# Antibody Fv variants against a transcriptional regulator

Target, a transcriptional regulator or one domain of it: MEKEEGFILSNKFRKAVFLEVAAGGKYVNEIAKKHHLFPKMVENAVADLKENGIIKDDGGLELTDTGKKIFTKLKGSDII

Starting Fv: VH: QVQLQESGPGLVAPSQSLSITCTVSGFSLTSYAVNWVRQPPGKGLEWLGMIEEDGDTYYNSALKSRLSISKDNSKSQVFLKMNSLHTDDTARYYCARKKDAGLDYWGQGTTVTVSS VL: DIVLTQSPASLSASVGETVTITCRASGNTYVLLAWYQQKQGKSPQLLVYYASKLADGVPSRFSGSGSGTQYSLKINSLQPDDFGSYYCQHNNYESSTFGGGTKLEIK

This is the structural model for those sequences.
């Protein structure tokens, strides 16, 4: 799990998408607009996080079980 | 082929400003962050800052007040400016591409000497 | 800010020996720890990233390990080409720092 934590923390777009999905954000264009990010950067971060089992798209973006564990651990460490 | 090349002034007087250009090829500046690193003669590597794909910049906290990083995506150029030079700023200056959590390609570096 | 302390600062070894260089972080790096080799007069070259992943083209006699605040680079069966300086680096989405370096010299 430390590898997945680092993967999120190594890239600002992955970090932003991860935190927004954890807060209930469902859609790329809404995340991009809220954070003033290019939609393509958000799309790439979503693809990266999905490929690594951190988020899934099931009628909208949400954390996997692994993603939820990561969020709890990073929040408990005050890193996010 | 991925390449980065630094071009700088060589010799600069104290209190003046330093400008270095990093010209990249083989990748787009909208797809990779670029970092600046320097190395004083006989000493270790010091991170200066980076510019992200979207143009956001981050700096070494000890040098932040004197540094500015910018880029021109269409020219494939990244720029480093450092103000108020001291002799301690004498170093070889590198630009390097960030991929994941590593700097996978580096320029050859350019030497800047700050001397009266 | 994360501070990285490399040990040893310098070390002498013979061709064929195995050496280990360590990097200690002042806080958790979440395996965002890279290793670089720099030969005299040359640019640094990436050896390892994510603490243990070898960069492309790096011989398997190099290996990285560690987690949290403790990291190591191991070089098996030293070759003449391996002598030079080695640096660890922590980097994340907004910041980076290098260790002080380890100079590896021929005995």

The site is mostly helical. Light-chain loops lie along the target from Glu2 to Ser10 and reach Leu74 and Ile79, while the second heavy-chain loop (CDR-H2) meets target Lys12, Phe13 and Met41. Numbering is sequential along each chain and follows no antibody scheme.

All structures and binding outcomes here are computer predictions, not measurements. Each variant is built on and compared with the template, the best design up to that point.

Variant 1. Light-chain Tyr93→Gly removes a CDR-L3 ring that rests against target Leu9, Asn11, Lys12 and Lys15, from a residue whose backbone hydrogen-bonds to that of Leu9. Predicted affinity decreases sharply. Glycine only grazes target Leu9 and Ser10, and the backbone bond is gone. The ring probably both covers this patch and steadies the loop.

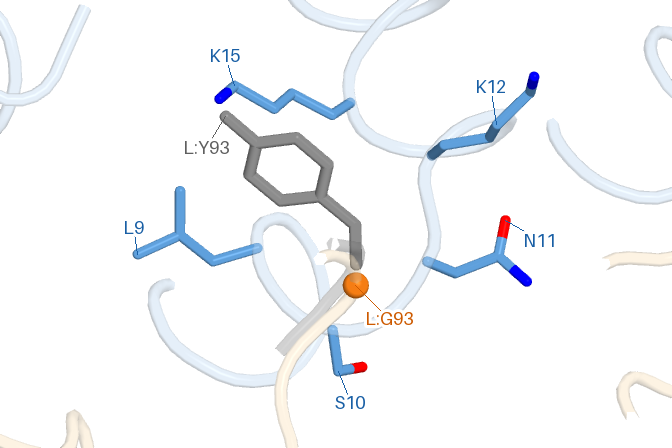
Light-chain Tyr93→Gly beside target Leu9, Asn11, Lys12 and Lys15, with the old side chain gray, the new residue orange and the target blue. Each close-up shows one of several predicted models, with close polar atoms joined by dashes; only those that persist from model to model count as bonds in the text.

Variant 2. Light-chain Tyr30→Ser is paired with light-chain Tyr93→Arg. The first tyrosine, in CDR-L1, lies against target Glu5, Leu9, Leu74 and Ile79, and the second spans the patch from Leu9 to Lys15. The modelled interaction gets much weaker. Serine retains only target Ile79 and arginine only Lys12, and light-chain Gly68 loses its backbone hydrogen bond to target Glu2. A few gains elsewhere apparently cannot replace two rings, though their separate costs are unclear.

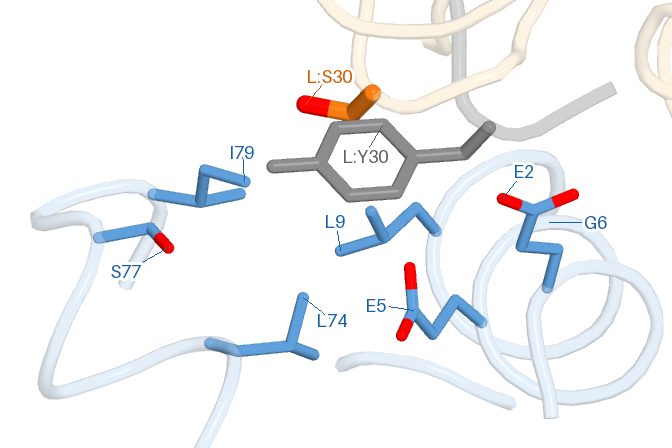
Light-chain Tyr30→Ser with target Glu5, Leu9, Leu74 and Ile79.

Variant 3. Heavy-chain Glu53→Gln neutralizes a CDR-H2 side chain that sits against target Phe13 and Met41. This is expected to enhance affinity, and the variant becomes the template. Glutamine touches the same two residues. The likely benefit is that a neutral amide costs less to shield from water than a carboxylate on this hydrophobic surface.

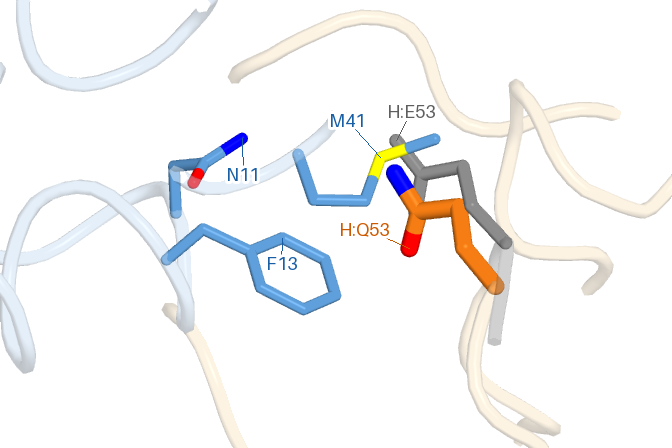
Heavy-chain Glu53→Gln with target Asn11, Phe13 and Met41.

Variant 4. Heavy-chain Glu52→Arg reverses a charge next to target Lys12, while light-chain Tyr30→Phe removes the hydroxyl from the ring beside target Glu5, Leu9, Leu74 and Ile79. Predicted affinity decreases steeply. The model finds no reliable binding arrangement, so new contacts cannot be read. Repulsion between the arginine and Lys12 is plausible, but neither substitution is tested alone.

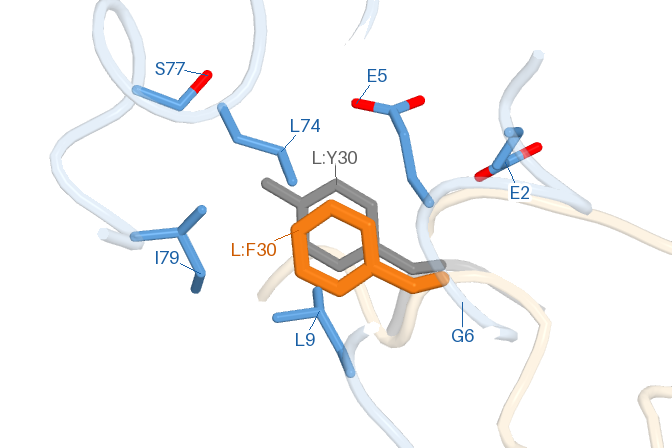
Light-chain Tyr30→Phe, laid onto the template's pose, with target Glu5, Leu9, Leu74 and Ile79.

Variant 5. Light-chain Leu32→Gln puts a polar group where CDR-L1 fits against target Gly6, Leu9 and Ser10. The substitution is expected to reduce affinity greatly. Glutamine hydrogen-bonds to target Ser10 and the Gly6 backbone but leaves Leu9. Light-chain Tyr50 and Tyr93 lose their hydrogen bonds to target Ser10 and Leu9, and light-chain Tyr30 loses target Leu74. The new bonds seem to come at the expense of a snug nonpolar fit that supports the neighboring residues.

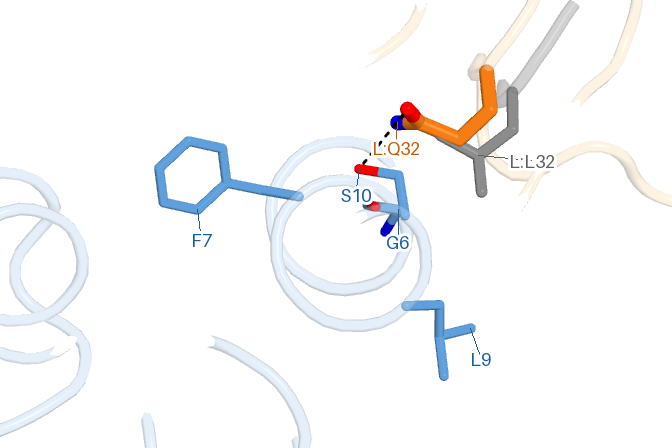
Light-chain Leu32→Gln with target Gly6, Phe7, Leu9 and Ser10.

Variant 6. Light-chain Tyr93→Lys places a flexible, positive side chain where the ring meets target Leu9, Asn11, Lys12 and Lys15. The modelled interaction gets far weaker, and no dependable pose emerges. Losing the ring while adding positive charge near two target lysines is a likely cause.

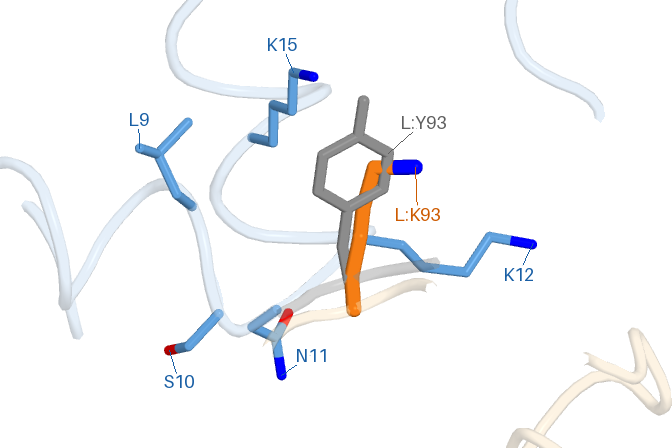
Light-chain Tyr93→Lys with target Leu9, Asn11, Lys12 and Lys15.

Variant 7. Heavy-chain Asp56→Pro replaces a CDR-H2 residue that forms a salt bridge with target Lys12. A large decrease in predicted affinity follows. Proline hardly reaches Lys12, and heavy-chain Gln53 loses target Met41, although new contacts appear at target Phe38 and Lys15. The missing charge pair probably matters, and proline may also distort the loop.

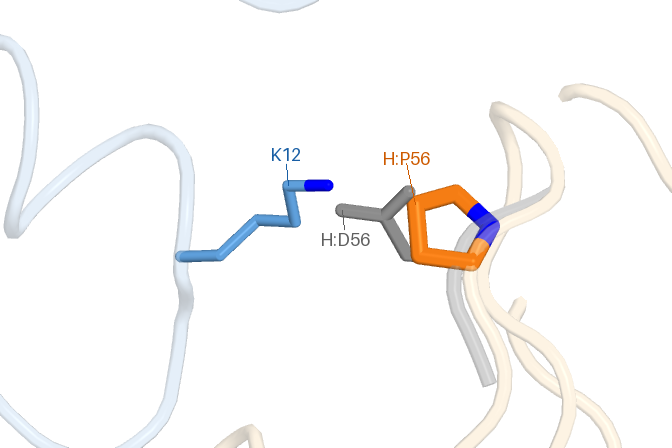
Heavy-chain Asp56→Pro with target Lys12.

Variant 8. Heavy-chain Tyr58→Asn comes with light-chain Asn91→Gln. The tyrosine only brushes target Lys12, and the CDR-L3 asparagine has no lasting contact with the target. Predicted affinity increases, and both substitutions enter the template. Neither new side chain holds a steady contact, so the contacts do not explain the gain, and it cannot be assigned to either one.

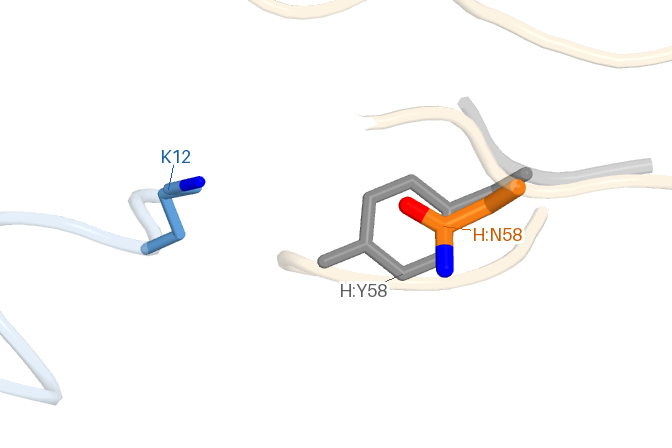
Heavy-chain Tyr58→Asn with target Lys12.

Variant 9. Heavy-chain Lys98→Arg changes a CDR-H3 residue that hydrogen-bonds to the backbone of target Ser10. Predicted affinity is essentially unchanged, and the template keeps lysine. Arginine makes the same bond, suggesting that either long, positive donor can serve.

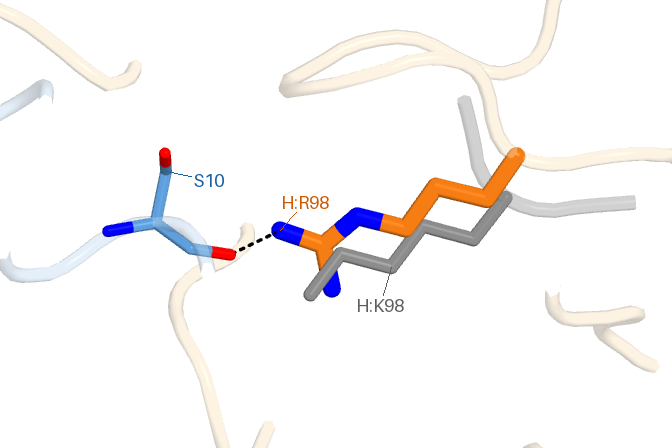
Heavy-chain Lys98→Arg with target Ser10.

Variant 10. Heavy-chain Asp54→Leu is combined with light-chain Asn28→Phe. The aspartate forms a salt bridge with target Lys12, and the asparagine skims target Glu2. Together they are expected to reduce affinity. Leucine settles against target Phe13, Leu37, Phe38 and Met41, and phenylalanine against Glu2. Heavy-chain Glu52 gains a salt bridge to Lys12, while heavy-chain Gln53 loses Met41. The added hydrophobic contact may not repay the loss of the aspartate, though either substitution could be responsible.

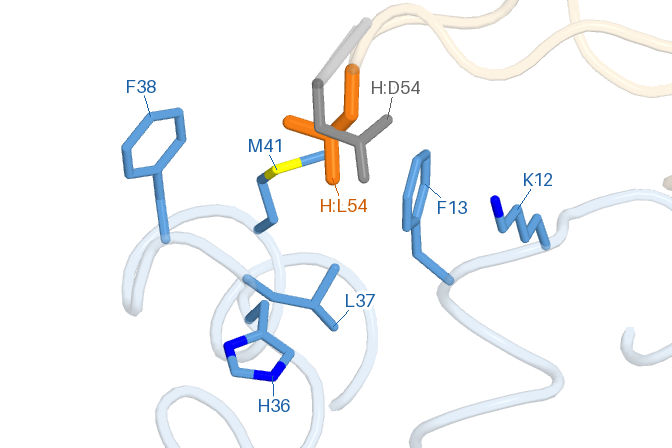
Heavy-chain Asp54→Leu with target Lys12, Phe13, Leu37, Phe38 and Met41.

Variant 11. Heavy-chain Lys98→Ile removes the donor to the target Ser10 backbone, and light-chain Tyr93→Leu replaces the ring on target Leu9, Asn11, Lys12 and Lys15. The modelled interaction gets considerably weaker. Isoleucine makes no stable contact, and leucine touches target Ser10, Asn11 and Lys12 without the backbone bond to Leu9. Contacts with target Met41 and Leu74 also lapse. Losing two hydrogen bonds to the target backbone probably contributes, but the pairing hides each substitution's share.

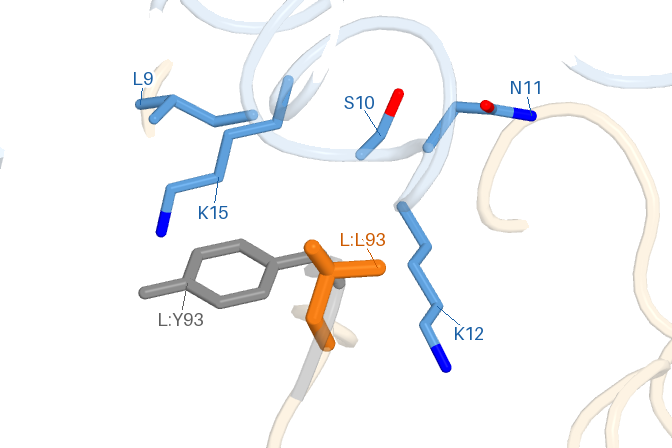
Light-chain Tyr93→Leu with target Leu9, Ser10, Asn11, Lys12 and Lys15.

Variant 12. Heavy-chain Glu52→Trp puts a large aromatic group in place of an acid that leans on target Lys12 without a salt bridge. The modelled interaction gets stronger, and this variant is the new template. Tryptophan covers both target Asn11 and Lys12. Light-chain Tyr93 gives up Asn11 and hydrogen-bonds to the target Ile79 backbone, while light-chain Tyr30 gains a hydrogen bond to target Ser77. The broad indole may fill the space better and let the light chain settle against the target's C-terminal end.

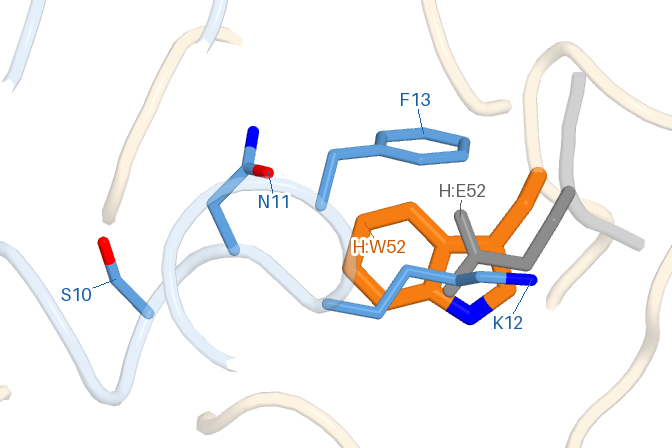
Heavy-chain Glu52→Trp with target Ser10, Asn11, Lys12 and Phe13.

Variant 13. Heavy-chain Trp52→Tyr sets a smaller ring in the position next to target Asn11 and Lys12. Predicted affinity decreases. Tyrosine reaches only Lys12, light-chain Tyr93 returns to Asn11, and the hydrogen bonds to target Ser77 and Ile79 disappear. This suggests that the indole's size and shape matter beyond its being aromatic.

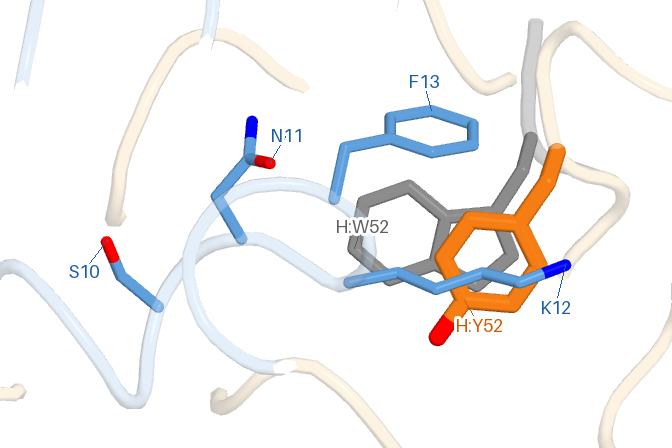
Heavy-chain Trp52→Tyr with target Ser10, Asn11, Lys12 and Phe13.

Variant 14. Light-chain Asn92→Phe enlarges a CDR-L3 residue that makes only glancing contact with target Leu9 and Ser10. The change is expected to reduce affinity. Phenylalanine rests on Leu9, and neighboring light-chain Tyr93 picks up target Asn11 and a hydrogen bond to Lys15, but the bonds to target Ser77 and Ile79 are lost. The extra bulk may push the two light-chain tyrosines out of their preferred positions.

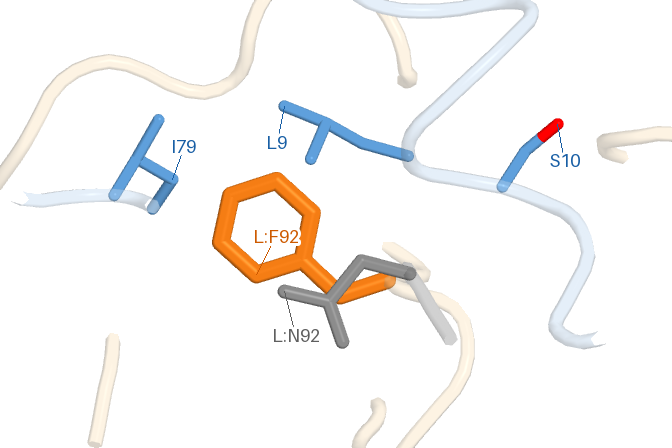
Light-chain Asn92→Phe with target Leu9, Ser10 and Ile79.

Variant 15. Heavy-chain Asp56→Pro again replaces a salt-bridge partner of target Lys12, now in the template carrying heavy-chain Trp52. The modelled interaction gets weaker. Proline has only marginal contact with Lys12, and light-chain Tyr30 loses its bond to target Ser77. The drop is smaller than in variant 7, but both results suggest a need for the aspartate's charge or its backbone geometry.

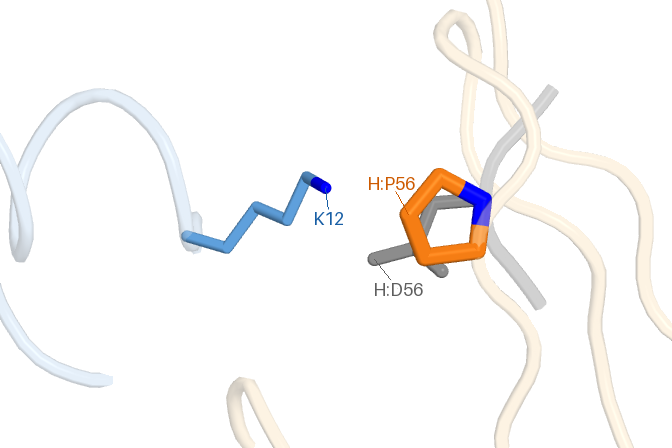
Heavy-chain Asp56→Pro next to target Lys12.

Variant 16. Heavy-chain Trp52→Asp exchanges the indole over target Asn11 and Lys12 for a short acid. Affinity is predicted to decrease. Aspartate forms a salt bridge with Lys12, and heavy-chain Thr30 and Asp54 reach target Phe38. However, the bonds to target Ser77 and Ile79 go, and light-chain Tyr93 no longer rests against target Leu9. With two aspartates already near Lys12, a third seems worth less than the indole's coverage.

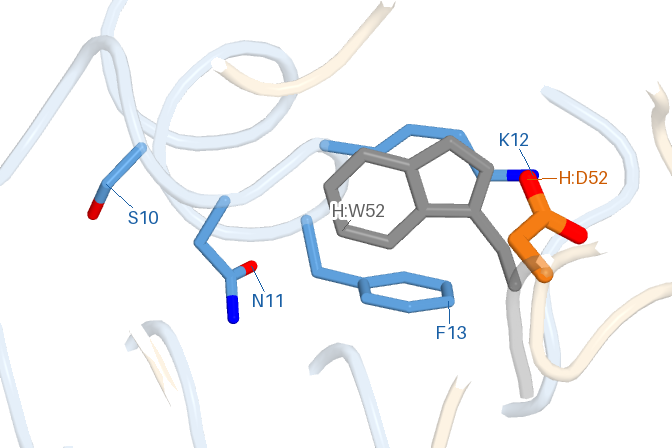
Heavy-chain Trp52→Asp with target Ser10, Asn11, Lys12 and Phe13.

Variant 17. Light-chain Tyr93→Arg, this time alone, replaces a residue that contacts target Leu9, Lys12 and Lys15 and hydrogen-bonds to the Leu9 and Ile79 backbones. It is expected to reduce affinity substantially. Arginine keeps the backbone bond to Leu9 and lies along target Asn11, Lys12 and Lys15, with its charge close to that of Lys15. Hydrogen bonds to target Ile79, Ser77 and Ser10 are lost. Repulsion probably adds to the cost of removing the ring, which the glycine variant suggests is high in itself.

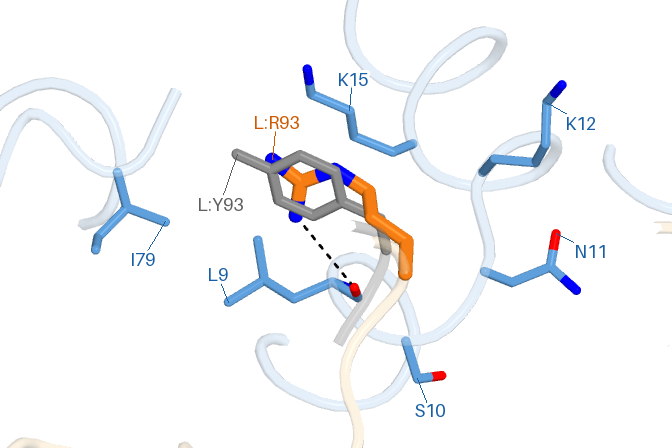
Light-chain Tyr93→Arg with target Leu9, Asn11, Lys12, Lys15 and Ile79.

The best design overall is variant 12, which carries heavy-chain Glu52→Trp, Glu53→Gln and Tyr58→Asn with light-chain Asn91→Gln. Its predicted affinity is far higher than that of the starting Fv, and its interface is modelled with confidence.

Final Fv: VH: QVQLQESGPGLVAPSQSLSITCTVSGFSLTSYAVNWVRQPPGKGLEWLGMIWQDGDTNYNSALKSRLSISKDNSKSQVFLKMNSLHTDDTARYYCARKKDAGLDYWGQGTTVTVSS VL: DIVLTQSPASLSASVGETVTITCRASGNTYVLLAWYQQKQGKSPQLLVYYASKLADGVPSRFSGSGSGTQYSLKINSLQPDDFGSYYCQHQNYESSTFGGGTKLEIK

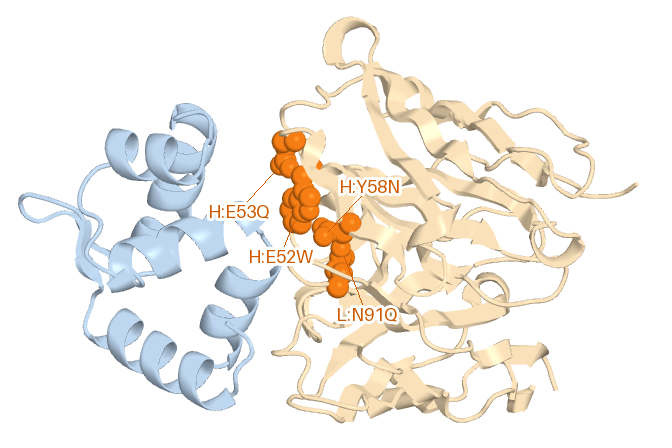
The final complex, with the target pale blue, the Fv pale orange and the side chains that differ from the start as orange spheres.

On the light chain, the predictions favor tyrosine at 93, spanning target Leu9, Lys12 and Lys15, and nonpolar leucine at 32 against target Gly6, Leu9 and Ser10. Light-chain Tyr30 covers target Leu9, Leu74 and Ile79 and bonds to Ser77, although it is only ever changed alongside another residue.

On the heavy chain, they favor tryptophan at 52 over target Asn11 and Lys12, neutral glutamine at 53 against target Phe13 and Met41, and aspartates paired with Lys12 at 56 and, less certainly, 54. Either lysine or arginine at 98 can bond to the target Ser10 backbone. Heavy-chain Asp100 engages target Ser10 and Arg14 in the final model but is untested, and the benefit of heavy-chain Asn58 with light-chain Gln91 remains unexplained.

The predictions argue against positive charge or loss of the ring at light-chain 93, a polar amide at light-chain 32, a bulky ring at light-chain 92 and proline at heavy-chain 56. An added hydrogen bond, salt bridge or hydrophobic contact is not expected to help when it displaces the surrounding fit.